Side-chain changes in a minibinder against an RNHCP domain-containing protein

The target, an RNHCP domain-containing protein from Streptosporangiales (possibly a single domain of it), poses a mixed chemical problem. Its largely helical site sets several arginines beside small nonpolar residues and two aromatic rings, so a binder must accommodate positive charge and hydrophobic surface together. All structures and binding outcomes here come from computer prediction, and none is a laboratory measurement.

Target sequence: MPRRTHLVCLPCRAAFKHDPFPQREHRCPRCGGPMVDAGPQLAVPPRRDRAGWRVLAGVLRAGVTFHPRCGCCNDGPGYRPRTPREFRRWDGP

Starting binder, 94 residues: SVAERRIKRLLERLIRLLEKDLRAFETAEAQRLLLETARILRREGFEEMAEILLDILRKARRGMSEAERERGMFKVKFVYDYTMEVYAERAAAQ

This is the structural model for those sequences.
Amino acid sequence: MPRRTHLVCLPCRAAFKHDPFPQREHRCPRCGGPMVDAGPQLAVPPRRDRAGWRVLAGVLRAGVTFHPRCGCCNDGPGYRPRTPREFRRWDGP
Amino acid sequence: SVAERRIKRLLERLIRLLEKDLRAFETAEAQRLLLETARILRREGFEEMAEILLDILRKARRGMSEAERERGMFKVKFVYDYTMEVYAERAAAQ
């Protein structure tokens, strides 16, 4: 069975678990804004880690999500940057 | 702030050039925008953001592949979003 996904609200720096492959738009329960399906393998930054959330926003805006390549639950998340220095060195998708 | 507005204008001009043609990275105008923006970012304490732009500038001076141009573009956009968000947070804390 596929893992639940993370629906991410970037303004609120929050993530909400949802069944995979959302069939409709889900709004952030905190601010009412739209959310991004970031994938089941996301390691959600603590809300207070503002630099980490800015980096996550950059990864998601680059079109990179945290879904497994083959759909297998055990692939792990792979390398994704969590700090600005790591983002600088990251070659993207 | 004055620095914020200048960073914003320089990066928006650079992004507009790149949206038309990613080969603009090889133009004198784009490379001047990269360098000037990096200098302001460093003075403003955005050391890592400045280093991102300088890495891109060094590649642009040697010639960039298509893949390198695409990576350069999303990193320029990251620098823009990152710095604008930091300035917005500073303003909200006033």
């Amino acid at each position: 069975m596929p893992r639940r996904t993370h629906l991410v609200c970037l303004p609120c720096r929050a993530a909400f678990k949802h069944d995979p492959f959302p069939q409709r738009e889900h709004r952030c329960p905190r601010c009412g804004g739209p959310m991004v399906d970031a994938g089941p393998q996301l390691a959600v930054p603590p809300r207070r880690d503002r630099a980490g959330w800015r980096v996550l926003a950059g990864v998601l805006r680059a079109g990179v999500t945290f879904h497994p390549r083959c759909g297998c639950c055990n692939d792990g998340p792979g390398y994704r940057p969590r700090t600005p220095r790591e983002f600088r060195r990251w070659d993207g998708p | 702030s004055v620095a914020e507005r200048r960073i914003k204008r320089l990066l928006e001009r650079l992004i507009r050039l790149l949206e038309k043609d990613l080969r603009a990275f090889e133009t004198a105008e784009a490379q001047r925008l990269l360098l000037e923006t990096a200098r302001i970012l460093r003075r403003e304490g955005f050391e890592e953001m400045a280093e991102i732009l300088l890495d891109i500038l060094r590649k642009a001076r040697r010639g960039m592949s298509e893949a390198e141009r695409e990576r350069g573009m999303f990193k320029v956009k990251f620098v823009y979003d990152y710095t604008m968000e930091v300035y917005a947070e500073r303003a909200a804390a006033q």

In the starting model, binder helix 4 presents acidic side chains to target R85 and R88. Helix 5 lays aromatic rings against the surface around target V55, G58, A62, P84 and F87, and brings further acids near target R50, R54 and R61. Each step alters the best design so far and is compared with it. All changed residues belong to the binder.

Step 1. K75→R, in helix 5, leaves predicted binding essentially unchanged. The lysine hydrogen-bonds to the backbone of target R88 and W90. Arginine keeps these bonds, adds others to the backbone of target F87, G92 and P93, and packs against F87. Meanwhile binder R71 loses target D91 and binder F74 loses target W90, which may cancel the gain. The lysine stays.

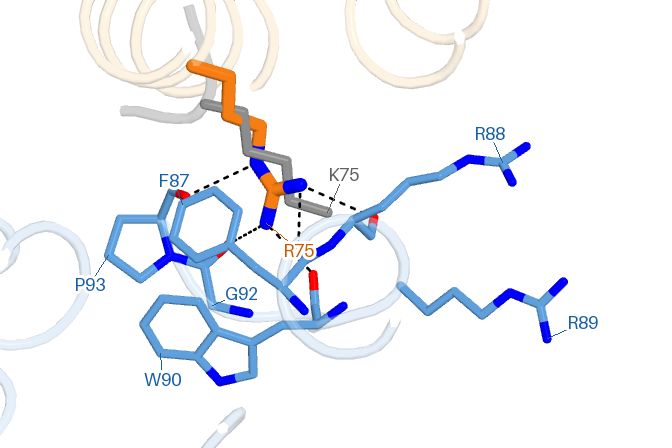
K75→R with target F87, R88, R89, W90, G92 and P93; in the close-ups the old side chain is gray, the new one orange and the target's residues blue. In every panel, a dashed line is a polar contact in that particular model; the text follows the consensus of the predictions, so the two can differ.

Step 2. Y82→V with E89→Q, both in helix 5, is predicted to diminish binding sharply. The tyrosine lies against target R54 and P84, and the glutamate forms salt bridges with target R50 and R54. Valine is much shorter than tyrosine and glutamine has no charge, so either could be responsible. The variant has no reliable modelled pose, and both changes are dropped.

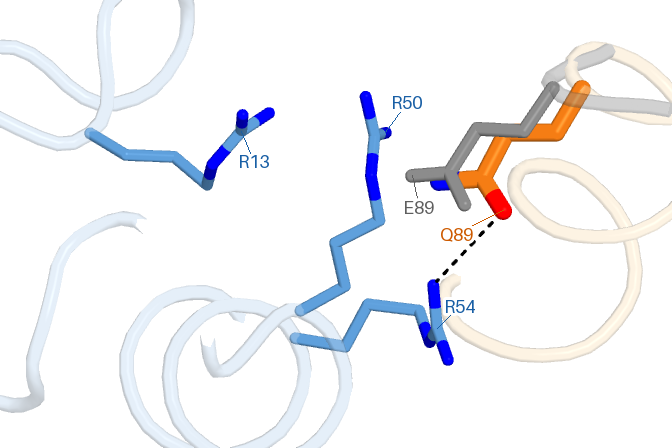
E89→Q beside target R13, R50 and R54.

Step 3. E89→I alone is computed to be strongly unfavorable. The model again cannot place the binder with confidence. Isoleucine offers hydrocarbon for packing but cannot pair with target R50 and R54, which suggests that the negative charge is what matters at this position. The glutamate is retained.

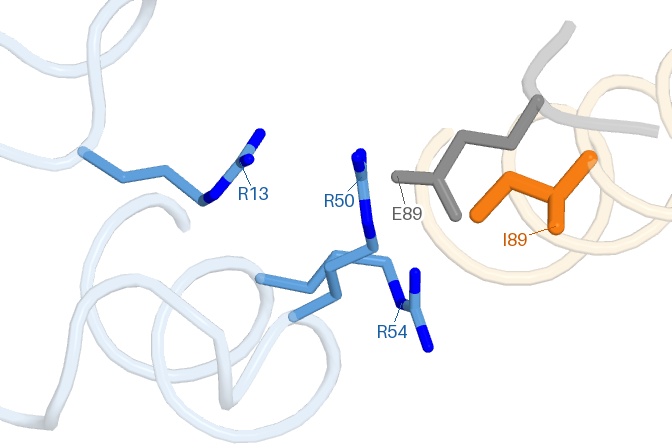
E89→I with target R13, R50 and R54.

Step 4. With E48→S in helix 4 and Y82→F in helix 5, the binder is predicted to bind far more weakly. Binder E48 packs against target P84 and R85 and forms salt bridges with R85 and R88; serine lacks both the reach and the charge for this. Phenylalanine removes only the tyrosine hydroxyl. The serine looks the more drastic change, but with no dependable pose and two changes at once, the cause is unresolved. Neither is kept.

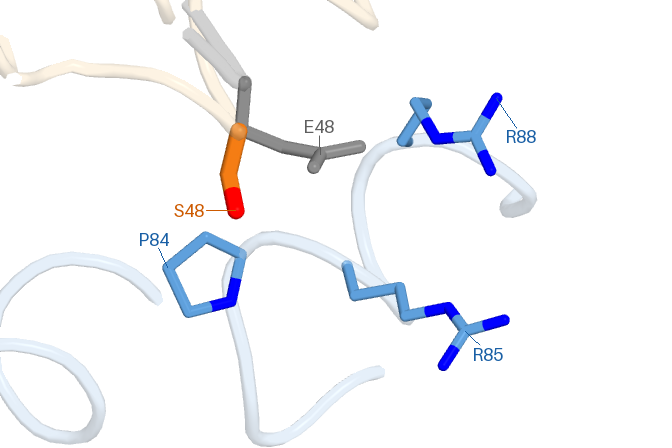
E48→S near target P84, R85 and R88.

Step 5. The helix 5 pair F78→L and E85→D underperforms in silico by a wide margin. Leucine still meets target G58 and F87 but loses the ring's contact with V55. Aspartate keeps the packing against target R54 and adds a salt bridge to it. Elsewhere, binder M49 gains target P84 and binder I52 and K75 gain target F87, while binder E48 loses its salt bridge to target R88. Poorer filling of the nonpolar patch is a plausible cause, though it is not isolated. The pair is discarded.

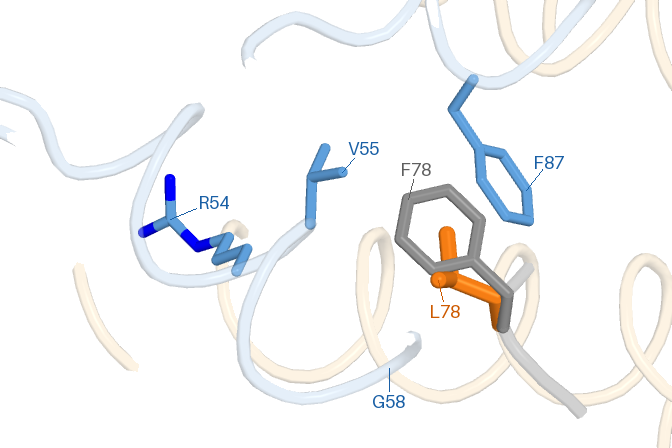
F78→L among target R54, V55, G58 and F87.

Step 6. F74→G, in helix 5, is predicted to destabilize the complex severely. The phenylalanine rests on target A62, F87 and W90, whereas glycine makes no lasting contact. Removing the side chain probably leaves this surface uncovered, and glycine also tends to loosen helices. The change is not adopted.

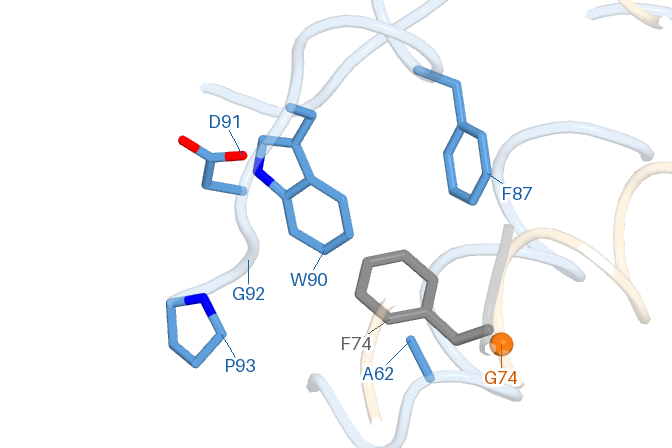
F74→G with target A62, F87, W90, D91, G92 and P93.

Step 7. E85→H is computed to be unfavorable. The glutamate packs against target R54, while histidine turns to target R61, packing and hydrogen-bonding there. Binder M49, I52 and F74 also gain contacts with target P84, F87 and V64, respectively. These additions do not explain the decline, which may instead reflect the removal of an acid from between two arginines. E85 remains.

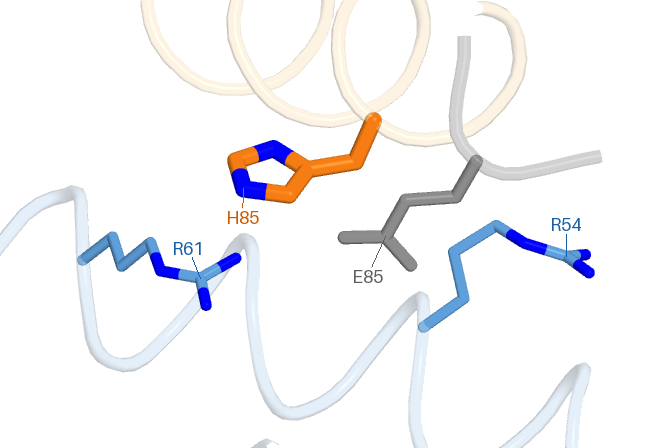
E85→H with target R54 and R61.

Step 8. E4→Y in helix 1, together with M49→P in helix 4, is predicted to diminish binding. Position 4 has no persistent target contact with either side chain. The methionine only grazes target P84, and proline loses even that. Proline lacks the backbone NH that a helix uses for hydrogen bonding, so it may disturb the segment carrying binder E48, although the two changes are not separated. Both are set aside.

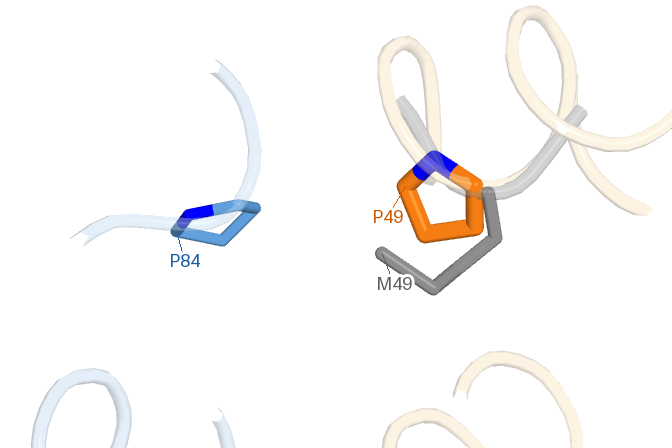
M49→P next to target P84.

Step 9. Combining I52→T in helix 4 with F74→R in helix 5 is predicted to boost binding. Threonine packs against target R88, as isoleucine does. Arginine keeps the contact with target A62 and trades F87 and W90 for P93; its long aliphatic stem can pack even though its tip is charged. Binder D55 gains packing on target R88, and binder R58 no longer sits close to that like charge, although binder E51 loses its salt bridge to it. Reduced repulsion may contribute, but neither change can be credited alone. Both enter the best design so far.

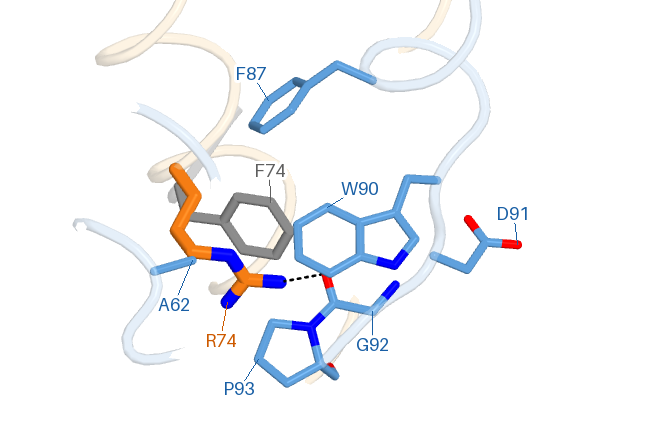
F74→R with target A62, F87, W90, D91, G92 and P93.

Step 10. E48→D with Y82→K is computed to be highly unfavorable. No trustworthy pose emerges. Aspartate preserves the charge but shortens the side chain that reaches target P84, R85 and R88. Lysine replaces the ring lying on target R54 with a positive charge that R54 would be expected to repel. Either could do harm, and neither is carried forward.

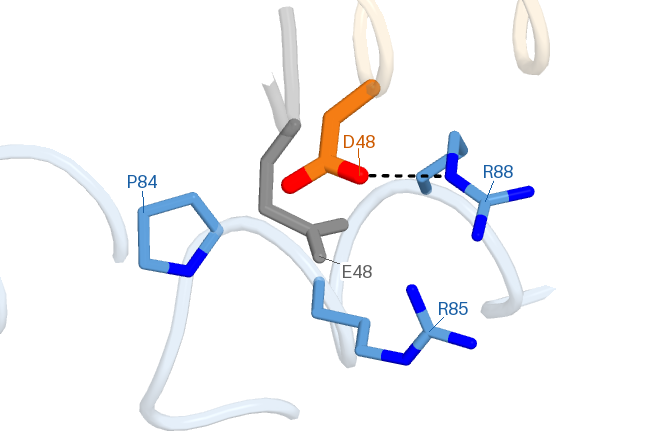
E48→D beside target P84, R85 and R88.

Step 11. Y82→L by itself is predicted to weaken binding greatly. The contacts with target R54 and P84 give way to an uncertain placement of the whole binder. This change isolates position 82 and suggests that hydrophobicity is not enough there: a flat ring can lie along arginine and proline in a way that branched leucine may not. The tyrosine stays.

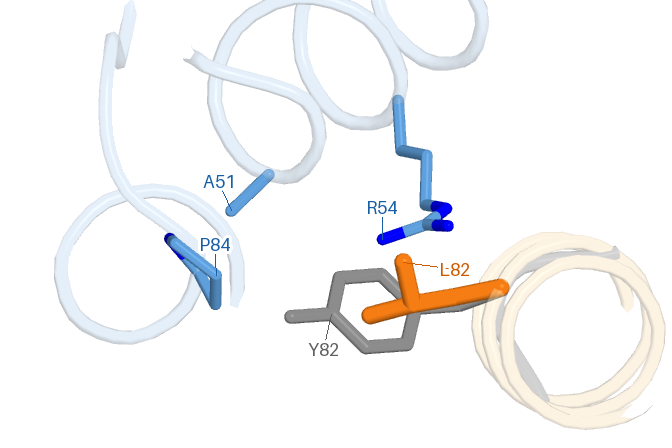
Y82→L with target A51, R54 and P84.

Step 12. K75→S substantially underperforms in silico. The model finds no convincing arrangement of the complex. Serine is probably too short to reach the backbone of target R88 and W90. Since arginine is tolerated in step 1, the position appears to need a long, positively charged hydrogen-bond donor. K75 is kept.

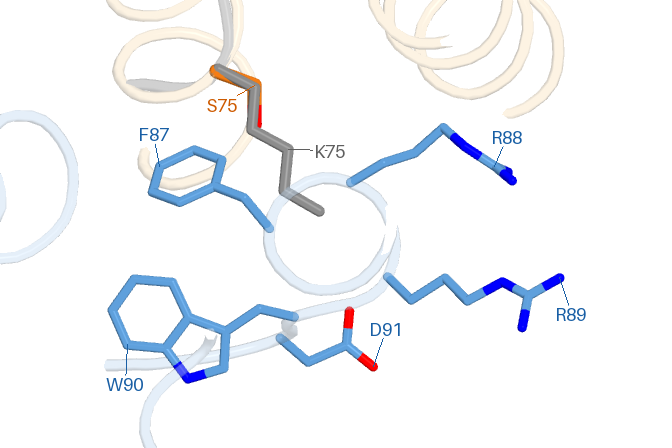
K75→S, laid onto the earlier design's pose, with target F87, R88, R89, W90 and D91.

Step 13. R74→Y gives a variant predicted to bind more weakly. Tyrosine maintains the contact with target A62 but loses P93, and does not recover the contacts with target F87 and W90 made by the original phenylalanine. Taken with the glycine result, this suggests that the position benefits from a side chain able to reach beyond A62. The arginine is retained.

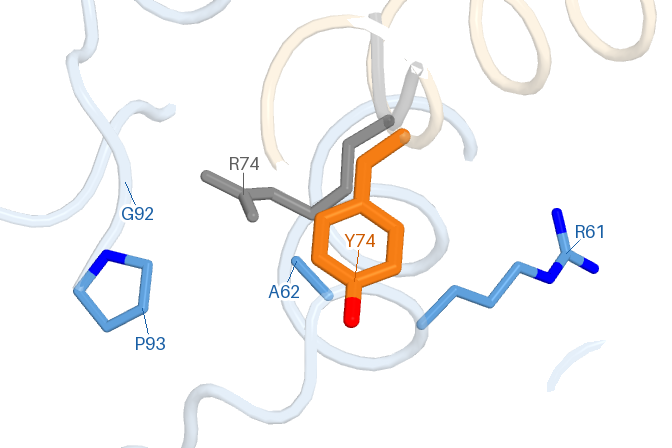
R74→Y near target R61, A62, G92 and P93.

Step 14. K59→N, in helix 4, is computed to be roughly neutral. The lysine only brushes target D91, and asparagine has no sustained contact. Despite the opposite charges of lysine and aspartate, this peripheral encounter seems to contribute little. The best design so far keeps K59.

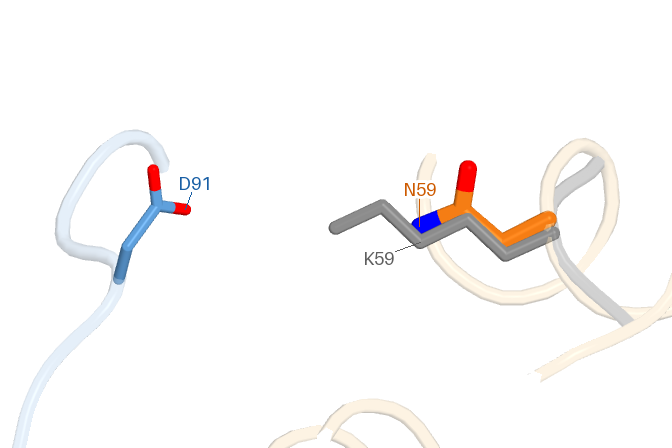
K59→N with target D91.

Step 15. D55→T in helix 4 plus Y82→H is predicted to destabilize the complex markedly. Binder D55 packs against target R88 and forms a salt bridge with it, which neutral threonine cannot do. Histidine offers target R54 and P84 a smaller, more polar ring than tyrosine. The pose is too uncertain to show which loss matters more, and both changes are dropped.

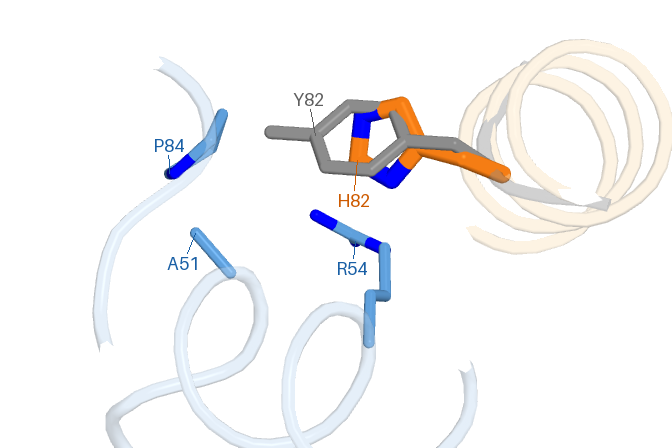
Y82→H, laid onto the earlier design's pose, with target A51, R54 and P84.

Step 16. K59→I with Y82→S underperforms in silico. Isoleucine makes no regular contact in place of the lysine's faint one with target D91. Serine loses target P84 and scarcely reaches R54, and binder F78 loses target G58. Given step 14, position 82 is the likelier cause. The contacts do not explain why this variant keeps a pose and suffers less than the leucine one, but side-chain size alone evidently does not set the penalty. Neither change is adopted.

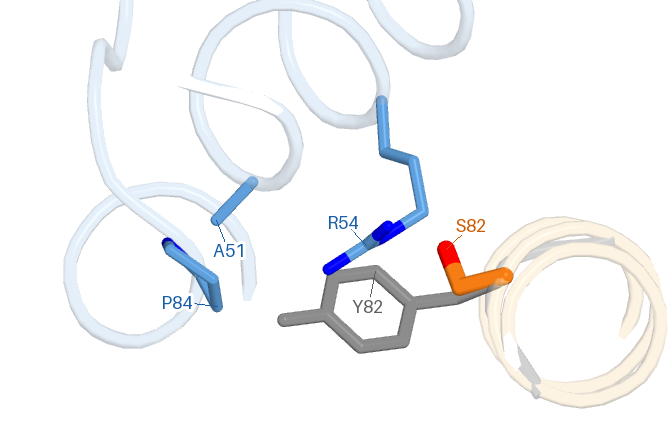
Y82→S beside target A51, R54 and P84.

Step 17. F78→I with Y82→D is predicted to bind much more weakly. Both rings, a helical turn apart, are removed from the surface spanning target R54, V55, G58, P84 and F87, and no credible pose remains. Aspartate could in principle pair with target R54, but that possibility does not rescue this combination. Both aromatic residues stay.

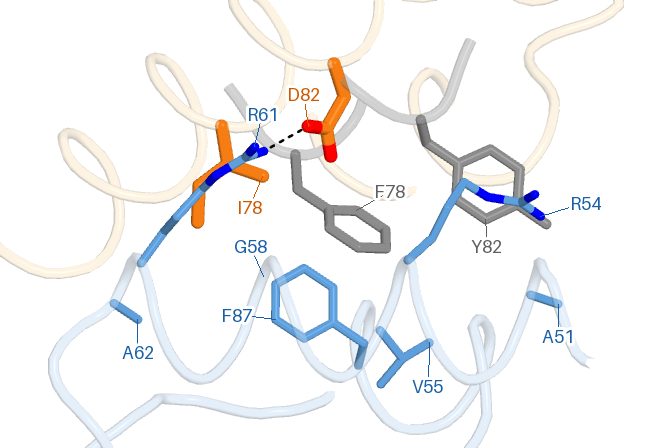
F78→I and Y82→D with target A51, R54, V55, G58, R61, A62 and F87.

Step 18. D81→Y, in helix 5, is predicted to stabilize the complex. The aspartate forms a salt bridge with target R61, whereas tyrosine packs against that arginine. Binder R74 shifts from target A62 to V64, binder K77 picks up A62, and binder M49 gains target P84. Binder D55 loses its packing on target R88, and binder E85 loses a salt bridge to target R54. A ring lying along R61, with the accompanying rearrangement, apparently offers more than the exposed ion pair. The change is kept.

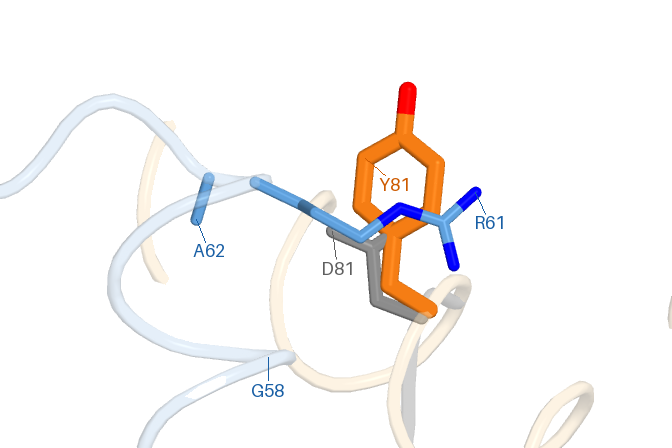
D81→Y with target G58, R61 and A62, the old binder laid onto the new pose.

The best design overall carries I52→T, F74→R and D81→Y. It far outperforms the starting binder in silico, and its interface is predicted with confidence.

Final binder: SVAERRIKRLLERLIRLLEKDLRAFETAEAQRLLLETARILRREGFEEMAETLLDILRKARRGMSEAERERGMRKVKFVYYYTMEVYAERAAAQ

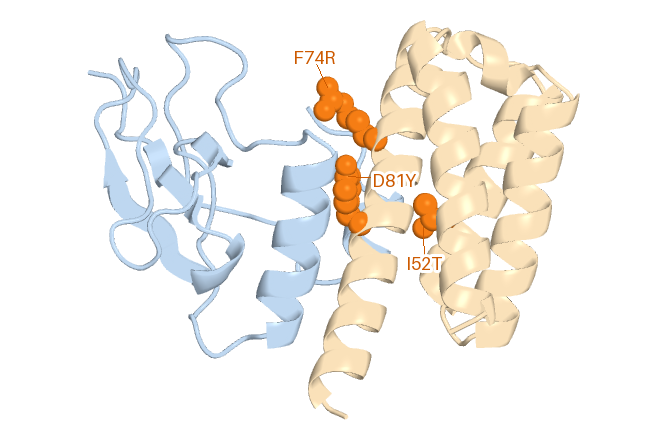
The whole final complex, with the target pale blue, the binder pale orange and side chains that differ from the start as orange spheres.

For this target, the predictions favor an aromatic center on binder helix 5: F78 over target V55, G58, V59, P84 and F87, Y82 against target R54, V55 and P84, and Y81 along target R61. They also favor long, positive side chains nearby, with lysine or arginine at binder position 75 bonding to the target backbone, and arginine over tyrosine at position 74. Acids flank this center, with binder E89 and E85 at target R54, and binder E48 and D55 at target R88, where binder E51 and T52 also pack. Support is direct for positions 74, 75, 81, 82, 85 and 89, while that for 48, 52, 55 and 78 comes only from paired changes. Position 59 appears to matter little.

The predictions argue against replacing Y82, cutting back the side chains at 74 or 75, removing the acids at 85 or 89, and probably placing proline in helix 4. They also suggest treating each target arginine separately: R61 is better served by a ring than by the original aspartate, while R54 is best met by a ring and acids together.